Editing a nanobody against a Paracoccaceae DNA-binding protein

The target is a DNA-binding protein from Paracoccaceae, or possibly one domain of it: MLLNLDEVLDHFAVQSVEGLRHDDLRKRLHVNSSTISLLLRTGIIASKRVRGPRTRYPQSRVSPQELDRFLARYLPLGLMAHALGTQAKHVAARLDKAEVWPIRLPEHCSKIYLHEEAAPIIAI

The starting binder is a nanobody, numbered sequentially along its chain: EVQLVESGGGLVQAGGSLRLSCAASGRTSGIFAMGWFRQAPGKERTFVARIGLKKGVTYYADSVKGRFTISRDNAKNTVYLQMNSLKPEDTAIYYCAARDKRLTLLRPYYWGQGTQVTVSS

Predicted starting complex, target first:
Amino acid sequence: MLLNLDEVLDHFAVQSVEGLRHDDLRKRLHVNSSTISLLLRTGIIASKRVRGPRTRYPQSRVSPQELDRFLARYLPLGLMAHALGTQAKHVAARLDKAEVWPIRLPEHCSKIYLHEEAAPIIAI
Amino acid sequence: EVQLVESGGGLVQAGGSLRLSCAASGRTSGIFAMGWFRQAPGKERTFVARIGLKKGVTYYADSVKGRFTISRDNAKNTVYLQMNSLKPEDTAIYYCAARDKRLTLLRPYYWGQGTQVTVSS
């Protein structure tokens, strides 16, 4: 085994082992828990169920690649605000002026936009 | 539900112009934006232009800015795409699309059937 590859293999192994949990998704996407639950339940974010060592029930795990696929199509309002260093209300007002509105979700869910519509307006 | 019918496509020489139309019919009261996408042979469908139906705010893909103009006639539920200074790379099937308040994240657009635009060199 060539030793100069150990650092590369360790890097890839860490990245691939467990995937993202519900709370990781909530923090990364800047959306509320109800919205994460909806996205997982509908399969819009693909996941697999993994049994954790401290729980009887399988928990959902999401690969970073699946999160990238989601973000290629969708942009949560909170994520955009975080990326711009501003408040969600300011981003929403800017999108509204451009006549770009969120996709239809239940009222208790966080707002999510189509990537192709929102990204050009907010320049990300 | 909503039907979108495109017209105005055809064959034109480079540097020429075409005007596309898209008429919306059916339950159109929920439509809040309309626009155009295009699909070249063997490629993915890509955005061209969009117009909001309340205020008329427009947005264009970089590749068509300054050459294409989207406009609307709300009384006719119709949007237009004026395409000037056409280039061979503008050759594609052009699709009309509409955003409607009733559509969910699984199906964000209504689509027309498409109209062919061919630009010869």

All structures and binding effects here are computed predictions, not experimental findings.

1. How does changing the binder's valine 57 to proline affect binding? The variant is predicted to bind about as well as the template, the best design so far, which for now is the starting one. In CDR2, Val57 rests against the target's Ala98 and Glu99 and makes a backbone hydrogen bond to Glu99. Proline, lacking an amide hydrogen, keeps the packing but not the bond. A few other contacts fade, while the binder's Arg50 and Leu53 gain bonds to Glu99, perhaps compensating. The template is unchanged.

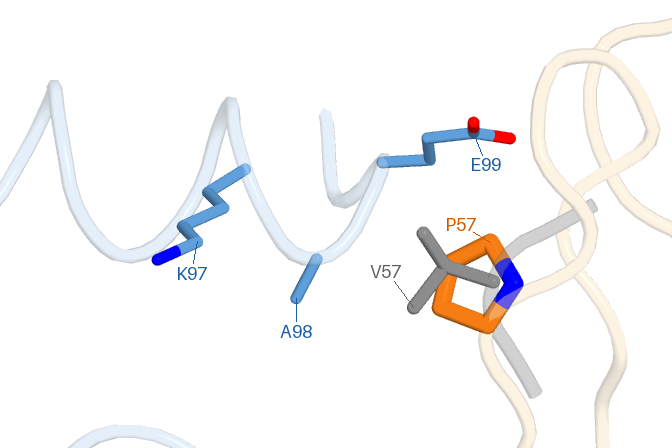
Valine 57 to proline beside the target's Lys97, Ala98 and Glu99, with the old side chain gray, the new one orange and target residues blue. The close-ups each come from a single predicted structure, whose polar contacts are dashed; a bond that most other predictions lack is treated as absent in the text.

2. Does changing the binder's leucine 103 to alanine weaken or strengthen the association? Neither, according to the prediction. This CDR3 residue only grazes the target's Arg104 in either form, so the larger side chain seems to contribute little. The template keeps leucine.

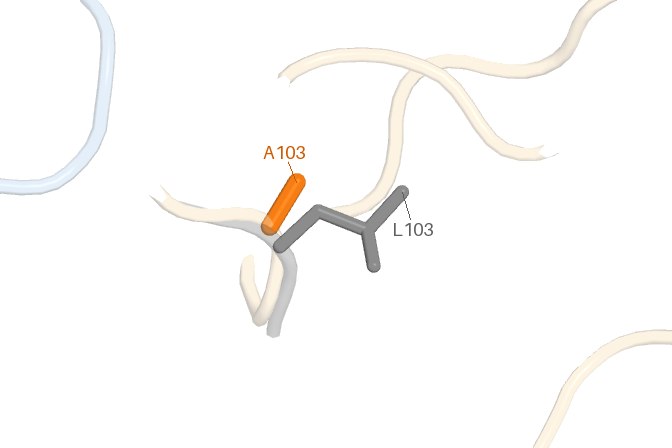
Leucine 103 to alanine, with no target residue near enough to draw.

3. In brief, what follows from changing the binder's tyrosine 109 to phenylalanine? A large decline in predicted binding. Tyr109, in CDR3, lies against the target's Leu114 and Glu116 and hydrogen-bonds to Glu116 and Glu117. With phenylalanine, no reliable bound arrangement emerges. Only the hydroxyl has been removed, which suggests that its bonds to these helical glutamates anchor the complex. Tyrosine stays.

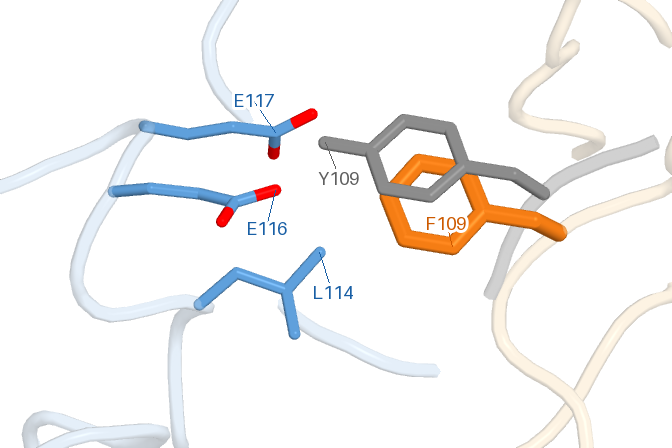
Tyrosine 109 to phenylalanine, with the target's Leu114, Glu116 and Glu117.

4. Would changing tyrosine 109 to asparagine make the binder better? Probably not; predicted binding looks far worse. Asparagine only brushes the target's Leu114, the bonds to the glutamates disappear, and the binder shifts position. A polar group apparently needs the ring's reach and packing surface to serve here. The edit is dropped.

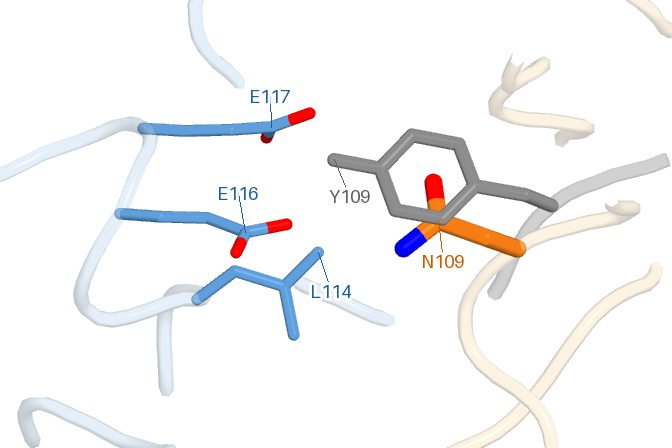
Tyrosine 109 to asparagine, with the target's Leu114, Glu116 and Glu117.

5. Is changing the binder's glycine 52 to valine and leucine 106 to valine predicted to strengthen or weaken binding? To weaken it greatly. In the template, Gly52 in CDR2 scarcely meets the target's Glu99, and Leu106 in CDR3 leans on the target's Ile44. The variant has no dependable docked position. Valine might crowd CDR2 or fall short of Ile44, but the effects cannot be separated. Neither edit is kept.

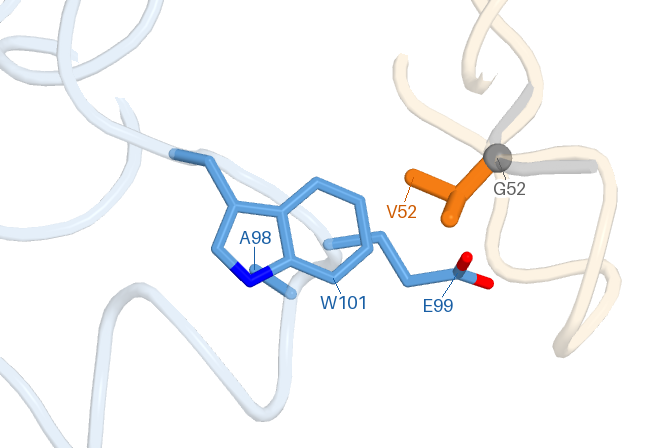
Glycine 52 to valine, laid onto the template's pose, near the target's Ala98, Glu99 and Trp101.

6. Does changing the binder's lysine 54 to glutamate and proline 108 to leucine raise, lower or preserve binding? It lowers predicted binding. Residue 54, in CDR2, keeps its backbone bond to the target's Glu99 but now brings a like charge close to it. In CDR3, leucine adds the target's Tyr74 to proline's contact with Leu114. However, the binder's Leu105 and Tyr109 lose bonds to the target's Tyr74 and Glu117 respectively, and its Leu106 leaves Ile44. Repulsion, a disturbed CDR3 or both could be responsible. The template stands.

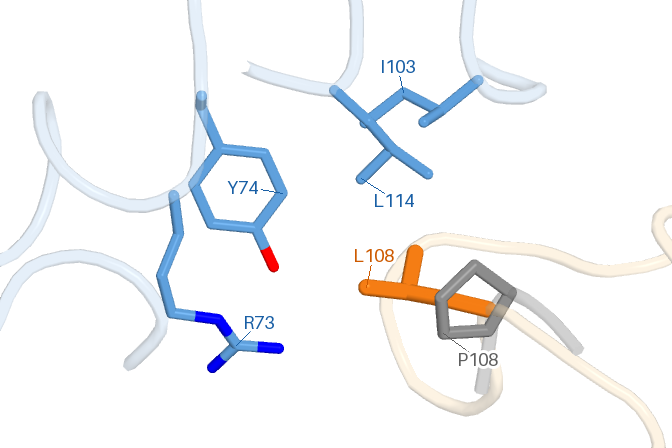
Proline 108 to leucine, among the target's Arg73, Tyr74, Ile103 and Leu114.

7. How does changing the binder's arginine 50 to leucine affect binding? The variant is expected to bind far more weakly than the template, and no credible complex is found. Arg50, in CDR2, makes only glancing contact with the target's Val100, Glu117 and Ile121, which hardly explains such a loss. Its positive charge may complement this acidic region. Arginine is retained.

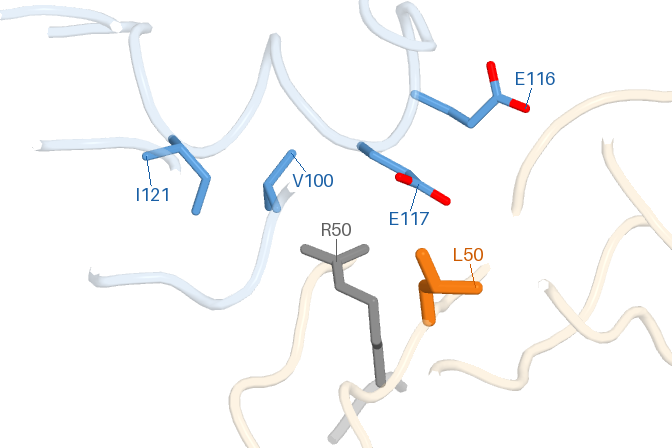
Arginine 50 to leucine, with the target's Val100, Glu116, Glu117 and Ile121.

8. Does changing the binder's arginine 50 to lysine weaken or strengthen the association? It weakens it in the model, though less than leucine does. Lysine still skims the target's Val100 and Glu117 but no longer reaches Ile121. The two substitutions suggest that charge helps, and that arginine's length or broad tip adds something more. The template again keeps arginine.

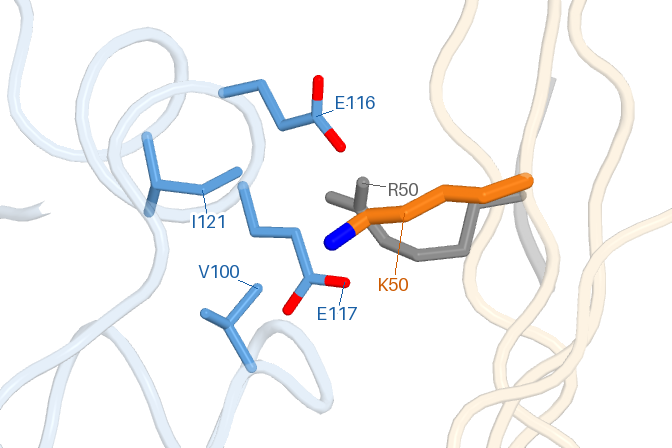
Arginine 50 to lysine, with the target's Val100, Glu116, Glu117 and Ile121.

9. What is the consequence of changing the binder's leucine 105 to glutamine and tyrosine 109 to aspartate? A steep decline in predicted binding, with no trustworthy pose. The binder's Leu105 normally nestles among the target's Ile44, Tyr74, Ile103 and Leu105, with a backbone bond to Tyr74. Polar glutamine should suit that greasy patch poorly, and aspartate would face the target's Glu116 and Glu117. Since losing Tyr109 is already costly alone, glutamine's share is unknown. Both edits are discarded.

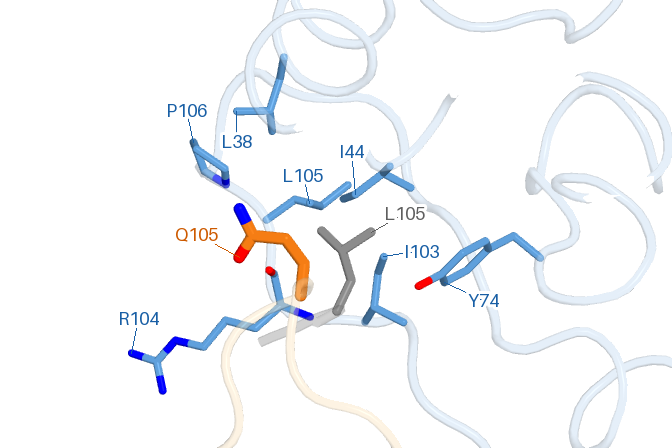
Leucine 105 to glutamine, near the target's Ile44, Tyr74, Ile103 and Leu105.

10. Would changing glycine 56 to tyrosine and arginine 102 to isoleucine make the binder better? Probably not; the prediction is far worse. Residue 56, in CDR2, keeps its backbone bond to the target's Glu99, and residue 102, in CDR3, still only grazes the target's Arg104. The binder's Arg50 even gains a bond to the backbone of Glu99. These contacts do not explain the loss, and neither edit is adopted.

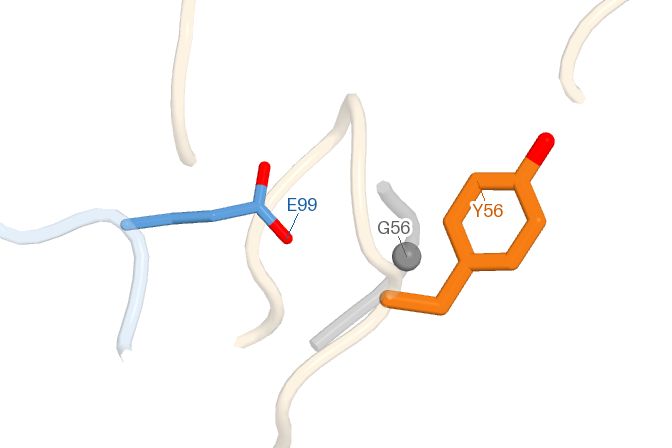
Glycine 56 to tyrosine, beside the target's Glu99.

11. Is changing the binder's leucine 105 to isoleucine and proline 108 to glutamate predicted to strengthen or weaken binding? To strengthen it. Isoleucine fills the same hydrophobic patch, though without the backbone bond to the target's Tyr74. Where proline meets only the target's Leu114, glutamate forms a salt bridge with Arg73, hydrogen-bonds to Tyr74 and lies against Tyr74, Ile103 and Leu114. The binder's Arg99, Thr104 and Leu106 also gain hydrogen bonds, to the target's Pro102, Arg104 and Arg73 respectively. The new charge pairing is an appealing explanation, but neither edit is tested alone. Both enter the template.

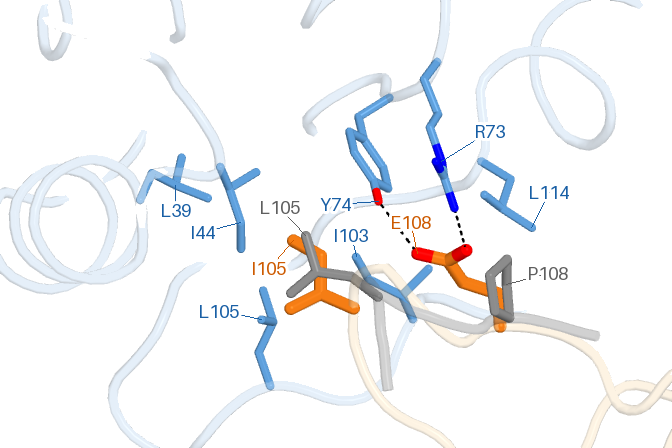
Leucine 105 to isoleucine and proline 108 to glutamate, with the target's Ile44, Arg73, Tyr74, Ile103 and Leu114.

12. Does changing the binder's lysine 54 to arginine raise, lower or preserve binding? It roughly preserves predicted binding. Both residues are positive and reach the target's Glu99 through their backbone, which may be why they appear interchangeable. The binder's Arg99 loses its bond to the target's Pro102 at no evident cost. The template keeps lysine.

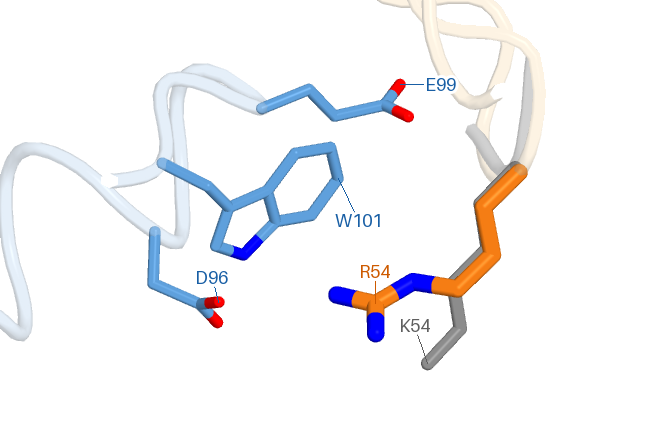
Lysine 54 to arginine, near the target's Asp96, Glu99 and Trp101.

13. How does changing the binder's arginine 99 to asparagine and tyrosine 109 to serine affect binding? The variant is predicted to bind far more weakly, with no convincing placement on the target. Arg99, in CDR3, forms a salt bridge with the target's Glu117, packs against Leu114 and bonds to the backbone of Pro102. Tyr109 also engages Leu114 and Glu117, along with Glu116. Short, neutral replacements probably cannot hold this acidic patch, although Arg99's own contribution is not isolated. The template is unchanged.

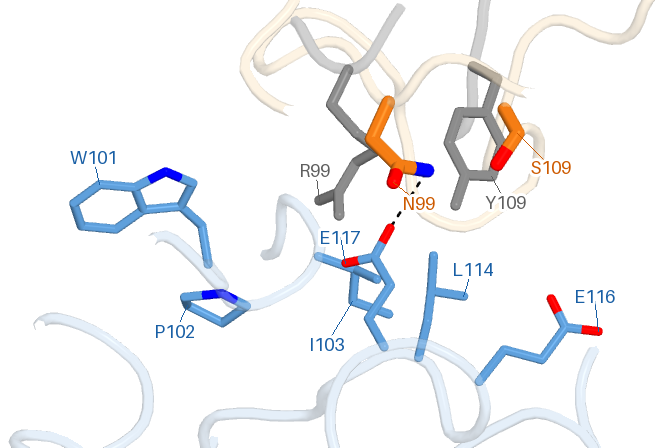
Arginine 99 to asparagine and tyrosine 109 to serine, with the target's Pro102, Leu114, Glu116 and Glu117.

14. On the current template, does changing the binder's tyrosine 109 to asparagine weaken or strengthen the association? It weakens it sharply in the model. Asparagine makes no lasting contact with the target, and the binder's Arg99, Thr104 and Leu106 lose bonds to the target's Pro102, Arg104 and Tyr74 respectively. The tyrosine seems to steady much of CDR3, even with Glu108 beside it, and it stays.

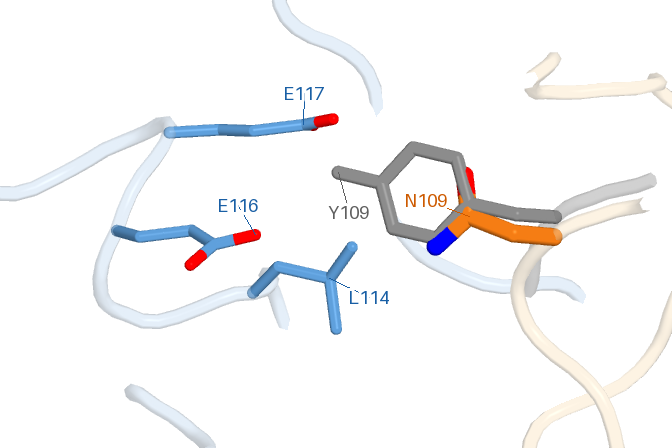
Tyrosine 109 to asparagine on the current template, with the target's Leu114, Glu116 and Glu117.

15. In brief, what comes of changing the binder's glycine 56 to lysine? A decline in predicted binding. The backbone bond to the target's Glu99 survives, but lysine adds no salt bridge, and the binder's Arg99 trades a bond to the target's Pro102 backbone for one to Trp101. The contacts offer no clear cause. CDR2 may need a backbone shape that glycine adopts most easily, which would also fit trial 10. Glycine remains.

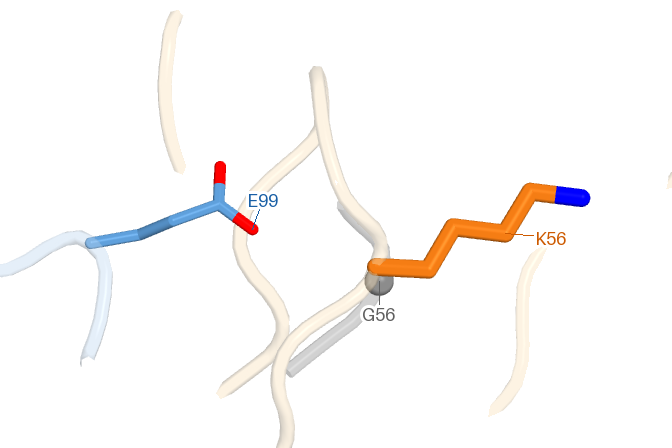
Glycine 56 to lysine, beside the target's Glu99.

16. Would changing leucine 106 to proline make the binder better? Probably, yes; predicted binding improves. Proline keeps leucine's packing against the target's Ile44 and its backbone bond to Arg73, while giving up one to Tyr74. The binder's Thr104 now rests against the target's Arg104. The ring may stiffen CDR3 in a shape that fits, outweighing the lost bond. The edit joins the template.

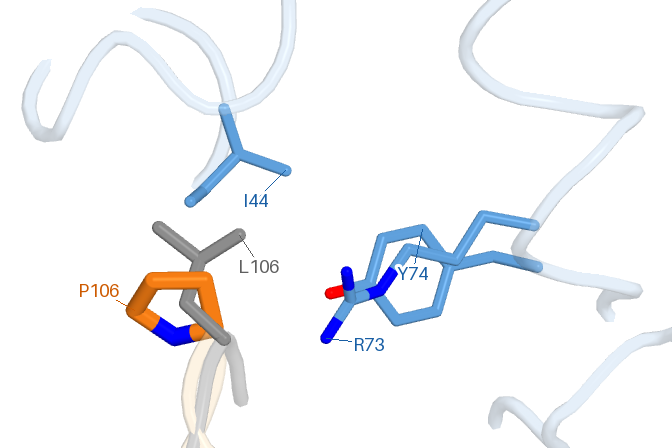
Leucine 106 to proline, with the target's Ile44, Arg73 and Tyr74.

The best design overall carries leucine 105 to isoleucine, leucine 106 to proline and proline 108 to glutamate. It has a confidently modelled interface and is predicted to bind far better than the starting nanobody: EVQLVESGGGLVQAGGSLRLSCAASGRTSGIFAMGWFRQAPGKERTFVARIGLKKGVTYYADSVKGRFTISRDNAKNTVYLQMNSLKPEDTAIYYCAARDKRLTIPREYYWGQGTQVTVSS

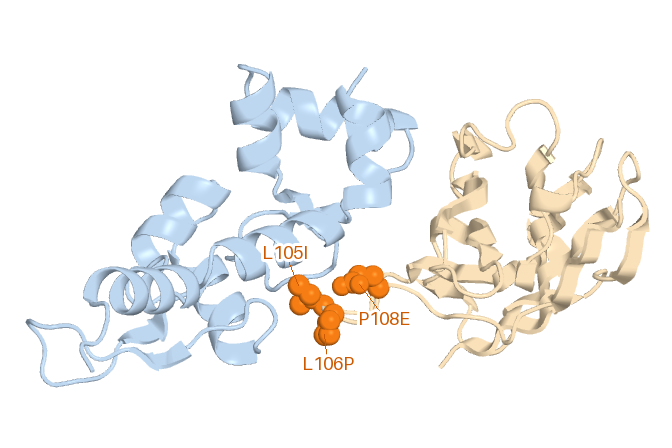
The whole final complex, with the target pale blue, the binder pale orange and side chains that differ from the start as orange spheres.

Against this target, the predictions favor a binder whose CDR3 serves three neighboring surfaces. The target's Leu114, Glu116 and Glu117 call for tyrosine at binder position 109, with both ring and hydroxyl, supported by arginines at 50 and 99. The hydrophobic patch around the target's Ile44, Tyr74, Ile103 and Leu105 suits a branched nonpolar residue at binder position 105 and proline at 106. The target's Arg73 and Tyr74 pair well with glutamate at binder position 108, favored here together with isoleucine at 105.

CDR2 holds the target's Glu99 mainly through backbone bonds from binder positions 54 to 57. The predictions favor glycine at 56 and accept lysine or arginine at 54, while positions 57 and 103 tolerate the substitutions tried. They argue against replacing the binder's Tyr109, Arg50 or Gly56. Less certainly, because the evidence comes from paired edits, they also discourage shortening the binder's Arg99, enlarging its Gly52, making position 105 polar or placing an acidic side chain near the target's glutamates.